Mutating an antibody Fv against ribosomal protein uS17

The target is small ribosomal subunit protein uS17 from Alphaproteobacteria, whose residues appear without a prefix: MPKRIMKGVVVSAKQDKTAIVRVERTFTHPMLKKIVRKTNKYHAHDENNVAVEGQTIAIRECAPKSKLKRWEVVAEEGTEA

The starting Fv, the first reference, has heavy (H:) and light (L:) chains, each numbered sequentially: VH: QVQLVQSGAEVKKPGSSVKVSCKASGGSLSNYLISWVRQAPGQGLEWMGWILPIVGFTNYAQKFQGRVIITADESSNTAYMELNSLKSEDTAVYYCAKSEVRAEDDNTFHIDAALDIWGQGTMVTVSS VL: DIVLTQTPLSLPVSLGDQASISCRSSQSLLDYDGDTDLHWYLQKPGQSPKLLIYKVSNRYSGVPDRFSGSGSGTDFTLKISRVEAEDLGVYFCSQGSHRLRRTFGAGTKLELK

Predicted starting complex, target first:
Amino acid sequence: MPKRIMKGVVVSAKQDKTAIVRVERTFTHPMLKKIVRKTNKYHAHDENNVAVEGQTIAIRECAPKSKLKRWEVVAEEGTEA
Amino acid sequence: QVQLVQSGAEVKKPGSSVKVSCKASGGSLSNYLISWVRQAPGQGLEWMGWILPIVGFTNYAQKFQGRVIITADESSNTAYMELNSLKSEDTAVYYCAKSEVRAEDDNTFHIDAALDIWGQGTMVTVSS
Amino acid sequence: DIVLTQTPLSLPVSLGDQASISCRSSQSLLDYDGDTDLHWYLQKPGQSPKLLIYKVSNRYSGVPDRFSGSGSGTDFTLKISRVEAEDLGVYFCSQGSHRLRRTFGAGTKLELK
């Protein structure tokens, strides 16, 4: 299977090695044929504490690090890349 | 069908920088993850980093963090790798290579991790 | 980062021989999603590497069926049932399991005796 990653915005990085990331997704409702937007918050493991509140980052699903942390930080937006 | 065409060979002095281009044809750069891999003469392959052009995300190998900058220009369908503070040890052939990416929506992407198409390579020679 | 150890580093063969190349990882390559992102590349003299096998055992388009991959966890093998002259070159295993951070084995040179 391809590796699934999601783009989201860090809404909190107060906890050590944890980023709370908001991800909005969109899909066409199969019955209604209209765009539906849904936003969820994900608890992502941030081993190196690189996430900063307001930053756009990439996360992927991983083995649970805790009860709520089933995601990990895998990349960030490159500003000088 | 899909091709990655890289810029020509370069000769550089220690302490300078090099910027290698990788132009995609037969496909859109926004459908790829572009990885940069180098090979010193007689040596193996060394991953430097990647860019996901559709969103501009990067990931760099620890060895090159702080010296490498990987960018993409979707309007020219071209990715770039810049390596700064060159040393003689940086003499190598530099390759770009792609993986397929499919967008599920604006914020969800699926990446095939294999490097299915490689550029022809760019020889960079660093000598005093 | 995950270290991939290839053996042998040099594999002299005669045409028509069976060849077997091993790749061992420093930790399991079984990803949370149930996949194993272990890939094999062939680099012929003077050429760029080319994808041969992806995800342990899947032949890339145009790759002859004399090539096969197998393995799981930390131990992986590439086999060539009958070596042909066009198969000579350096074989690399590679992984991208951990946050898509890639590493390569040191390579195995398949060469004529």
């Amino acid at each position: 299977m391809p590796k699934r990653i999601m783009k989201g915005v860090v809404v909190s990085a107060k906890q050590d090695k944890t980023a709370i990331v908001r991800v909005e997704r969109t899909f066409t409702h199969p019955m209604l044929k209209k765009i539906v937007r849904k936003t969820n918050k994900y608890h992502a493991h941030d081993e190196n504490n690189v996430a900063v509140e307001g930053q756009t980052i990439a996360i992927r699903e991983c083995a649970p690090k805790s009860k709520l942390k089933r995601w990990e930080v895998v990349a960030e937006e490159g500003t000088e890349a | 069908q899909v091709q990655l065409v890289q810029s020509g060979a370069e000769v550089k002095k220690p302490g300078s920088s090099v910027k290698v281009s990788c132009k995609a044809s037969g496909g859109s750069l926004s459908n790829y993850l572009i990885s940069w891999v180098r090979q010193a003469p007689g040596q193996g392959l060394e991953w430097m980093g990647w860019i996901l052009p559709i969103v501009g995300f990067t990931n760099y190998a620890q060895k090159f963090q702080g010296r490498v900058i990987i960018t993409a220009d979707e309007s020219s369908n071209t990715a770039y790798m810049e390596l700064n503070s060159l040393k003689s040890e940086d003499t190598a052939v530099y390759y770009c290579a792609k993986s397929e990416v499919r967008a599920e929506d604006d914020n969800t992407f699926h990446i095939d991790a294999a490097l299915d198409i490689w550029g022809q390579g760019t020889m960079v020679t660093v000598s005093s | 980062d995950i270290v991939l150890t290839q053996t042998p580093l040099s594999l002299p063969v005669s045409l028509g021989d069976q060849a077997s190349i091993s790749c061992r990882s420093s930790q399991s390559l079984l990803d949370y999603d149930g996949d194993t992102d272990l890939h094999w590349y062939l680099q012929k003299p003077g050429q760029s590497p080319k994808l041969l096998i992806y995800k342990v055992s899947n032949r890339y388009s145009g790759v002859p069926d004399r090539f096969s991959g197998s393995g799981s966890g930390t131990d992986f093998t590439l086999k060539i049932s009958r070596v042909e002259a066009e198969d000579l070159g350096v074989y690399f295993c590679s992984q991208g399991s951990h946050r898509l951070r890639r590493t390569f084995g040191a390579g195995t040179k398949l060469e004529l005796k």

All structures and binding outcomes here are computed, not measured.

1. Problem: Judge the L:D31W mutant: does predicted binding drop? Solution: Yes, it drops. In CDR-L1, L:D31 forms salt bridges with K3 and R60. Tryptophan lies against R60 and C62 instead, which probably cannot repay the loss of a negative charge between two positive ones.

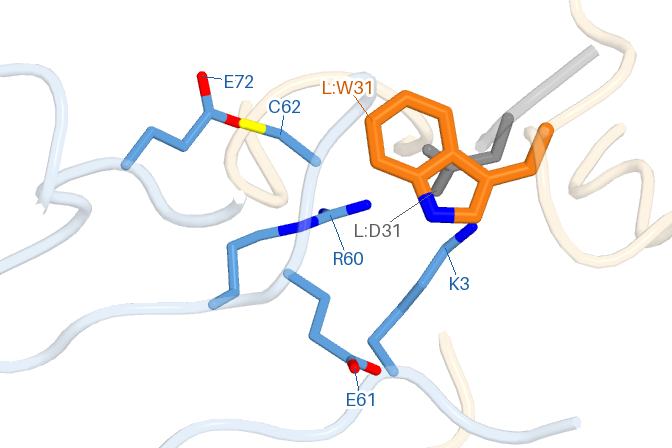
L:D31W near K3, R60 and C62, with the old side chain gray, the new one orange and target residues blue. In every panel, a dashed line is a polar contact in that particular model; a bond that most other predictions lack is treated as absent in the text.

2. Problem: Is the H:F57L mutant predicted to hold the target as well as before? Solution: Yes, and even better. In CDR-H2, leucine keeps phenylalanine's contacts with K7, T56, A58, E76 and E77 but gives up I57 and A75. The smaller, still hydrophobic side chain may fit more comfortably. This mutant becomes the reference.

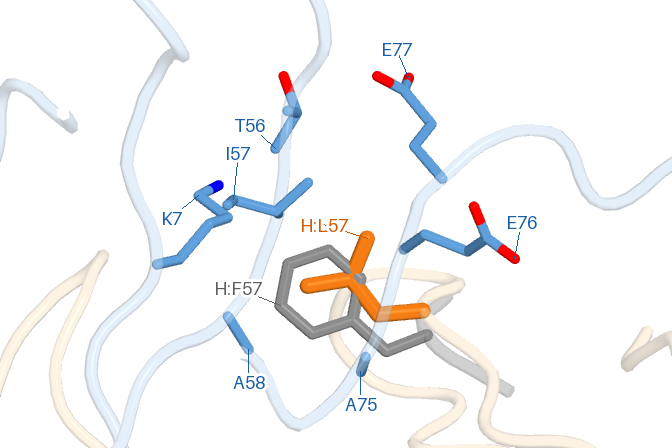
H:F57L among K7, T56, A58, E76 and E77.

3. Problem: Should we expect H:L57P+H:D105Y to bind worse than the reference? Solution: Yes, far worse, and no reliable pose emerges. Proline could distort CDR-H2 where leucine meets the target, while tyrosine replaces a CDR-H3 aspartate that hydrogen-bonds to the T26 backbone. Either mutation could be responsible.

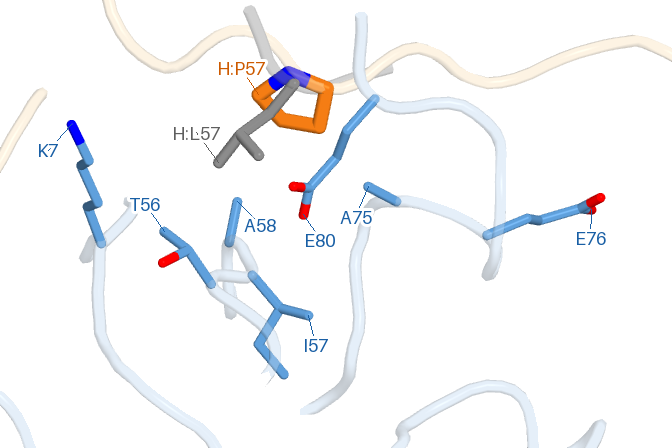
H:L57P with K7, T56, A58 and E76.

4. Problem: Judge H:F109L: does predicted binding fall? Solution: Yes, steeply, leaving the binding arrangement uncertain. In CDR-H3, H:F109 pairs its backbone with I5 and rests against that residue. Leucine could make the same backbone bond, so the ring itself probably matters, perhaps by supporting the loop.

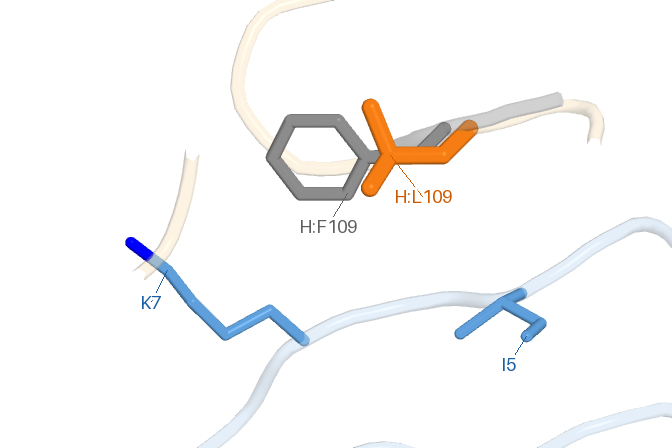
H:F109L beside I5 and K7.

5. Problem: Does H:L57N+L:Y32K hold on as well in the model? Solution: No, much less well. Asparagine hydrogen-bonds to the T56 and A58 backbones. Lysine trades tyrosine's packing along E61, C62 and A63 for a salt bridge to E61, and L:D31 loses its bridge to K3. The new polar bonds apparently do not compensate, though neither mutation is isolated.

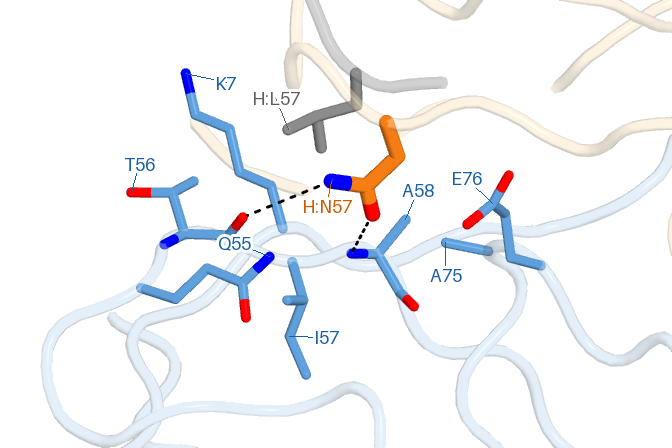
H:L57N near T56, I57, A58 and A75.

6. Problem: Is L:D31L expected to bind worse than the reference? Solution: Yes, far worse. Both salt bridges vanish, leucine only grazes K3, and neighboring L:D33 loses its bridge to R60. As with tryptophan, a hydrophobic side chain seems a poor partner for this basic patch.

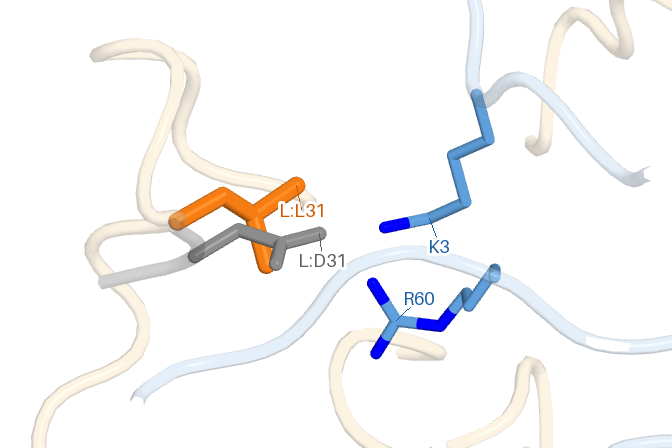
L:D31L beside K3 and R60.

7. Problem: Judge L:D31N+L:D35Y: does computed binding drop? Solution: Yes, sharply. Asparagine resembles aspartate without the charge and scarcely reaches K3 or R60. Tyrosine gives up the hydrogen bond from L:D35 to the M1 backbone, and L:K55 loses its own. The result fits a need for charge at L:31, but both mutations may contribute.

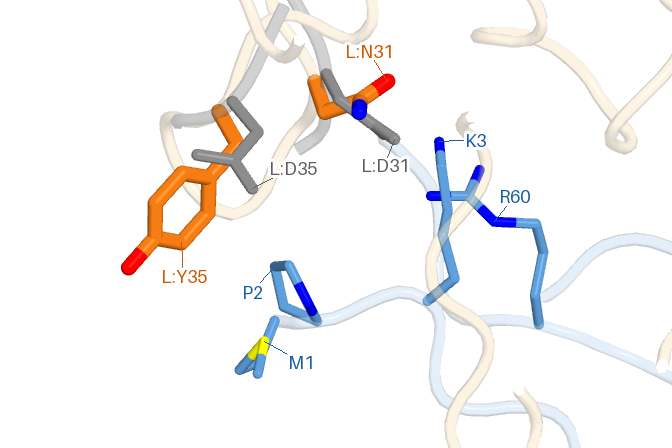
L:D31N+L:D35Y with M1, K3 and R60.

8. Problem: Is H:D106F+H:H110L predicted to hold on as well as before? Solution: Yes, about as well, so the reference stays. H:D106 only brushes K7, and phenylalanine finds no lasting contact. Leucine lies against P2 and R4 as histidine does, suggesting that this packing does not require histidine.

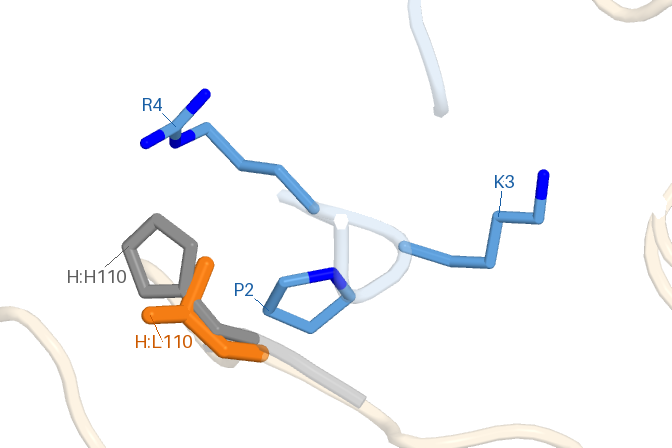
H:H110L beside P2 and R4.

9. Problem: Should we expect H:T108Y to bind worse than the reference? Solution: Yes, worse. Threonine touches R4 and hydrogen-bonds to R25. Tyrosine bonds to R4 instead and spreads across R4, M6 and R25, while L:D33 loses its bridge to R60. The ring adds contact, but its bulk may shift the fit.

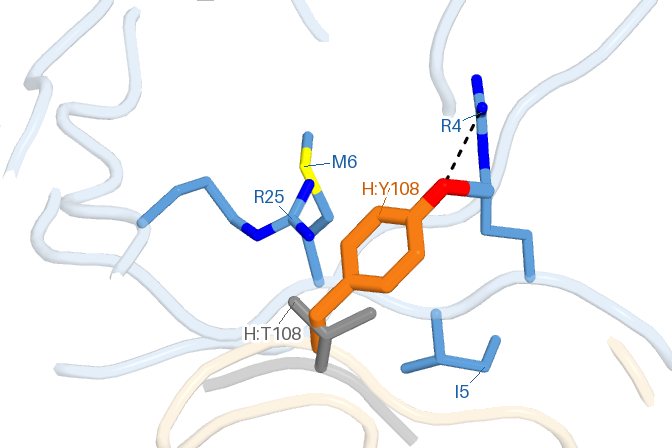
H:T108Y among R4, M6 and R25.

10. Problem: Judge H:E104F: does predicted binding decline? Solution: Yes, greatly. Glutamate's salt bridge with R25 gives way to a ring lying against R4. Hydrogen bonds from H:D105 to T26 and H:T108 to R25 also go, as does H:H110's contact with R4. Phenylalanine seems to unsettle this stretch of CDR-H3.

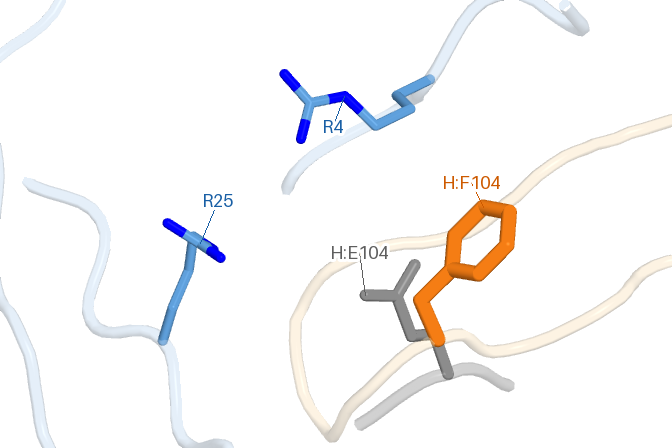
H:E104F with R4 and R25.

11. Problem: Does H:D105Q+H:H110N keep its modelled hold on the target? Solution: No, it holds far less well. Glutamine loses the T26 backbone bond, and asparagine keeps P2 but releases R4. H:E104 and H:T108 also lose their bonds to R25. Reduced packing at H:110 may contribute, but the mutations are not separated.

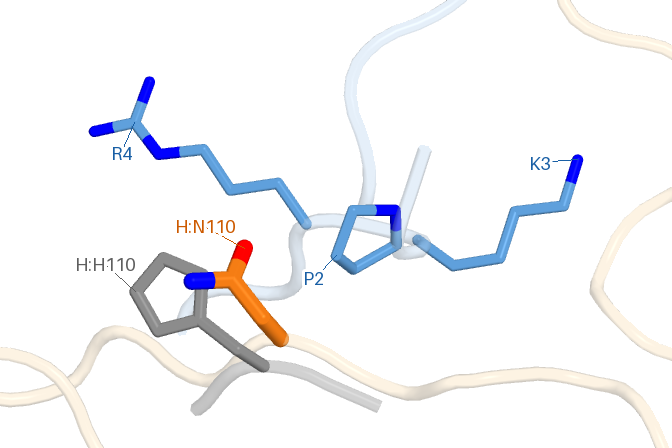
H:H110N near P2 and R4.

12. Problem: Is H:N59G expected to bind worse than the reference? Solution: Yes, far worse. Asparagine hydrogen-bonds to the V74 backbone, whereas glycine merely skims A75. Nearby H:L57 also loses contact with T56 and E76, so the asparagine probably helps hold CDR-H2 against this strand.

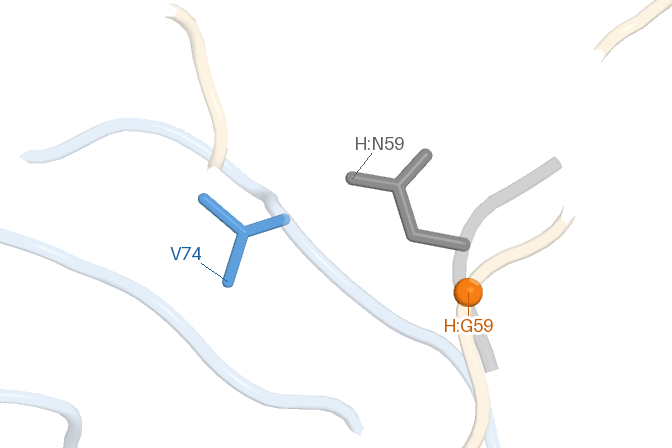
H:N59G beside V74.

13. Problem: Judge H:D105G: does predicted binding drop? Solution: No, it holds about steady, and the reference stays. The T26 bond disappears, along with the bonds from H:E104 and H:T108 to R25, while L:Y32 gains one to E61. The lost bonds appear dispensable here, so they alone probably do not explain mutants 10 and 11.

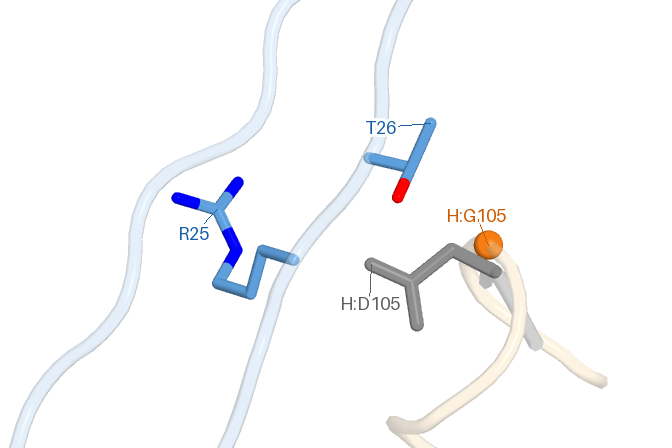
H:D105G near R25 and T26.

14. Problem: Is H:N107E predicted to hold on as well as before? Solution: No, less well. The backbone pairing with K7 survives, but packing against K7 and the hydrogen bond to the E24 backbone are lost. Glutamate cannot donate that bond as an amide can, and its charge may be unwelcome against E24.

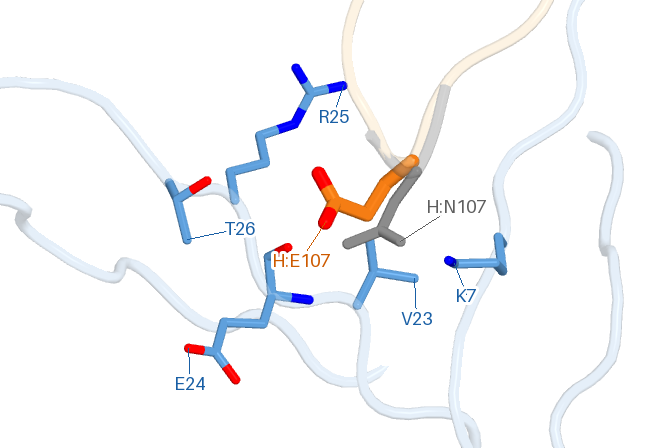
H:N107E with K7 and E24.

15. Problem: Should we expect H:N107Y+L:Y32R to bind worse than the reference? Solution: Yes, far worse. Tyrosine keeps the K7 backbone pairing and meets M6, V23 and R25, but loses the E24 bond. Arginine forms a salt bridge with E61 and leaves A63. As in mutant 5, that bridge accompanies a loss, though a second mutation again obscures the cause.

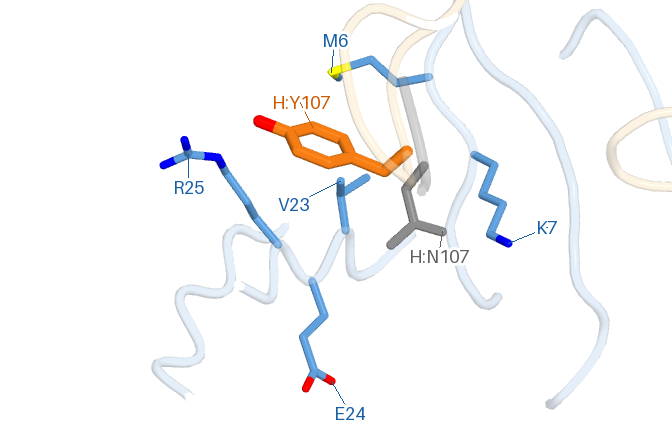
H:N107Y among M6, K7, V23, E24 and R25.

16. Problem: Judge H:L52Q+H:D112S: does computed binding fall? Solution: Yes, steeply, with no dependable pose. H:L52 in CDR-H2 hardly meets I5, and H:D112 in CDR-H3 hardly meets P2. Such faint contacts do not explain the result; one or both residues may support loop shape.

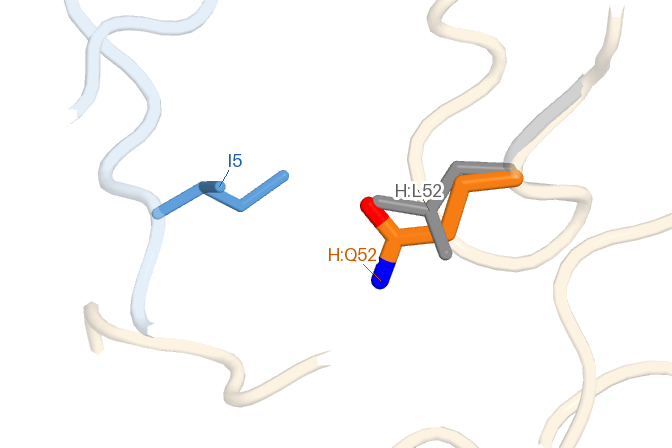
H:L52Q near I5, overlaid on the reference pose.

17. Problem: Does H:T58I+H:H110W hold on as well in the model? Solution: Yes, and even better. Isoleucine preserves threonine's backbone pairing with E76 and adds contact with G78. Tryptophan covers P2 and R4, as histidine does, with a broader ring. Extra nonpolar packing may help, though neither mutation can be credited alone. Both join the reference.

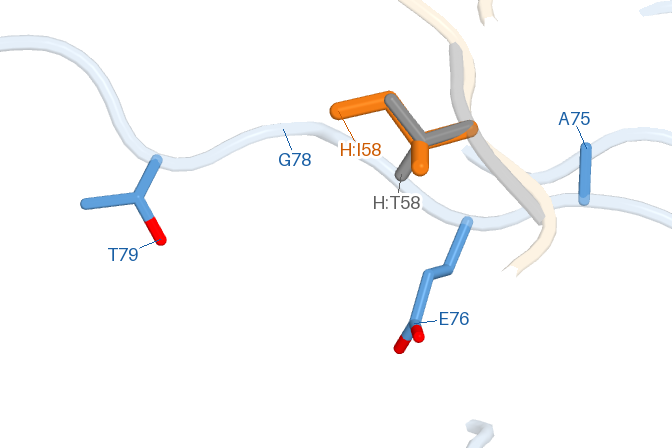
H:T58I beside E76 and G78.

18. Problem: Is H:N107E+L:R99G expected to bind worse than the reference? Solution: Yes, worse. Glutamate again keeps the K7 backbone pairing but forfeits asparagine's other contacts with K7 and its E24 bond. In CDR-L3, glycine exchanges arginine's packing against E47, E72 and V74 for a backbone bond to E72. Since H:N107E alone lowers predicted binding, glycine's share is unclear.

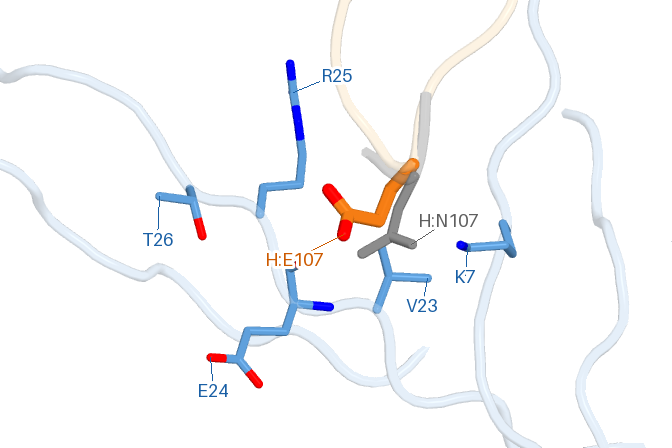
H:N107E near K7, E24 and R25.

The best design is H:F57L+H:T58I+H:H110W, predicted to bind better than the start, with moderate confidence in its interface: VH: QVQLVQSGAEVKKPGSSVKVSCKASGGSLSNYLISWVRQAPGQGLEWMGWILPIVGLINYAQKFQGRVIITADESSNTAYMELNSLKSEDTAVYYCAKSEVRAEDDNTFWIDAALDIWGQGTMVTVSS VL: DIVLTQTPLSLPVSLGDQASISCRSSQSLLDYDGDTDLHWYLQKPGQSPKLLIYKVSNRYSGVPDRFSGSGSGTDFTLKISRVEAEDLGVYFCSQGSHRLRRTFGAGTKLELK

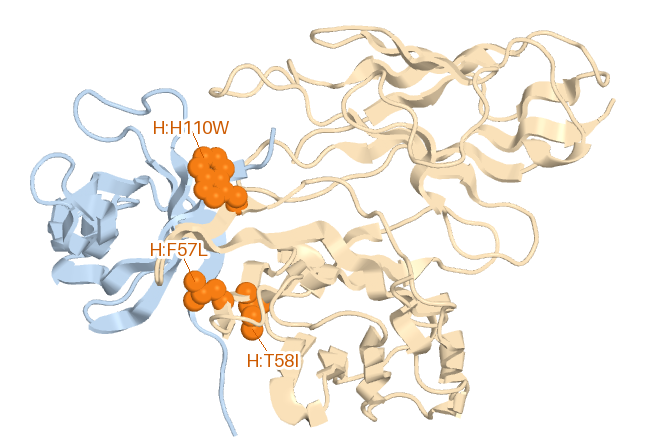
The final complex, with the target pale blue, the binder pale orange and mutated side chains as orange spheres.

The predictions favor a binder that pairs with the target's strands, through the backbones of H:N107, H:F109 and H:I111 along K7, I5 and K3, and of H:I58 at E76. They favor aspartate at L:31, supported by L:D33 and L:D37 around the basic K3 and R60. Asparagines at H:59 and H:107 suit the backbones of V74 and E24. For packing, they prefer leucine over phenylalanine at H:57, phenylalanine over leucine at H:109, and isoleucine at H:58 together with tryptophan at H:110.

H:105 tolerates glycine, but the predictions advise against neutralizing L:31 or replacing H:E104 or H:T108 with a bulky ring. Less certainly, since the mutations come in pairs, they also disfavor a positive charge at L:32 and replacing both H:L52 and H:D112.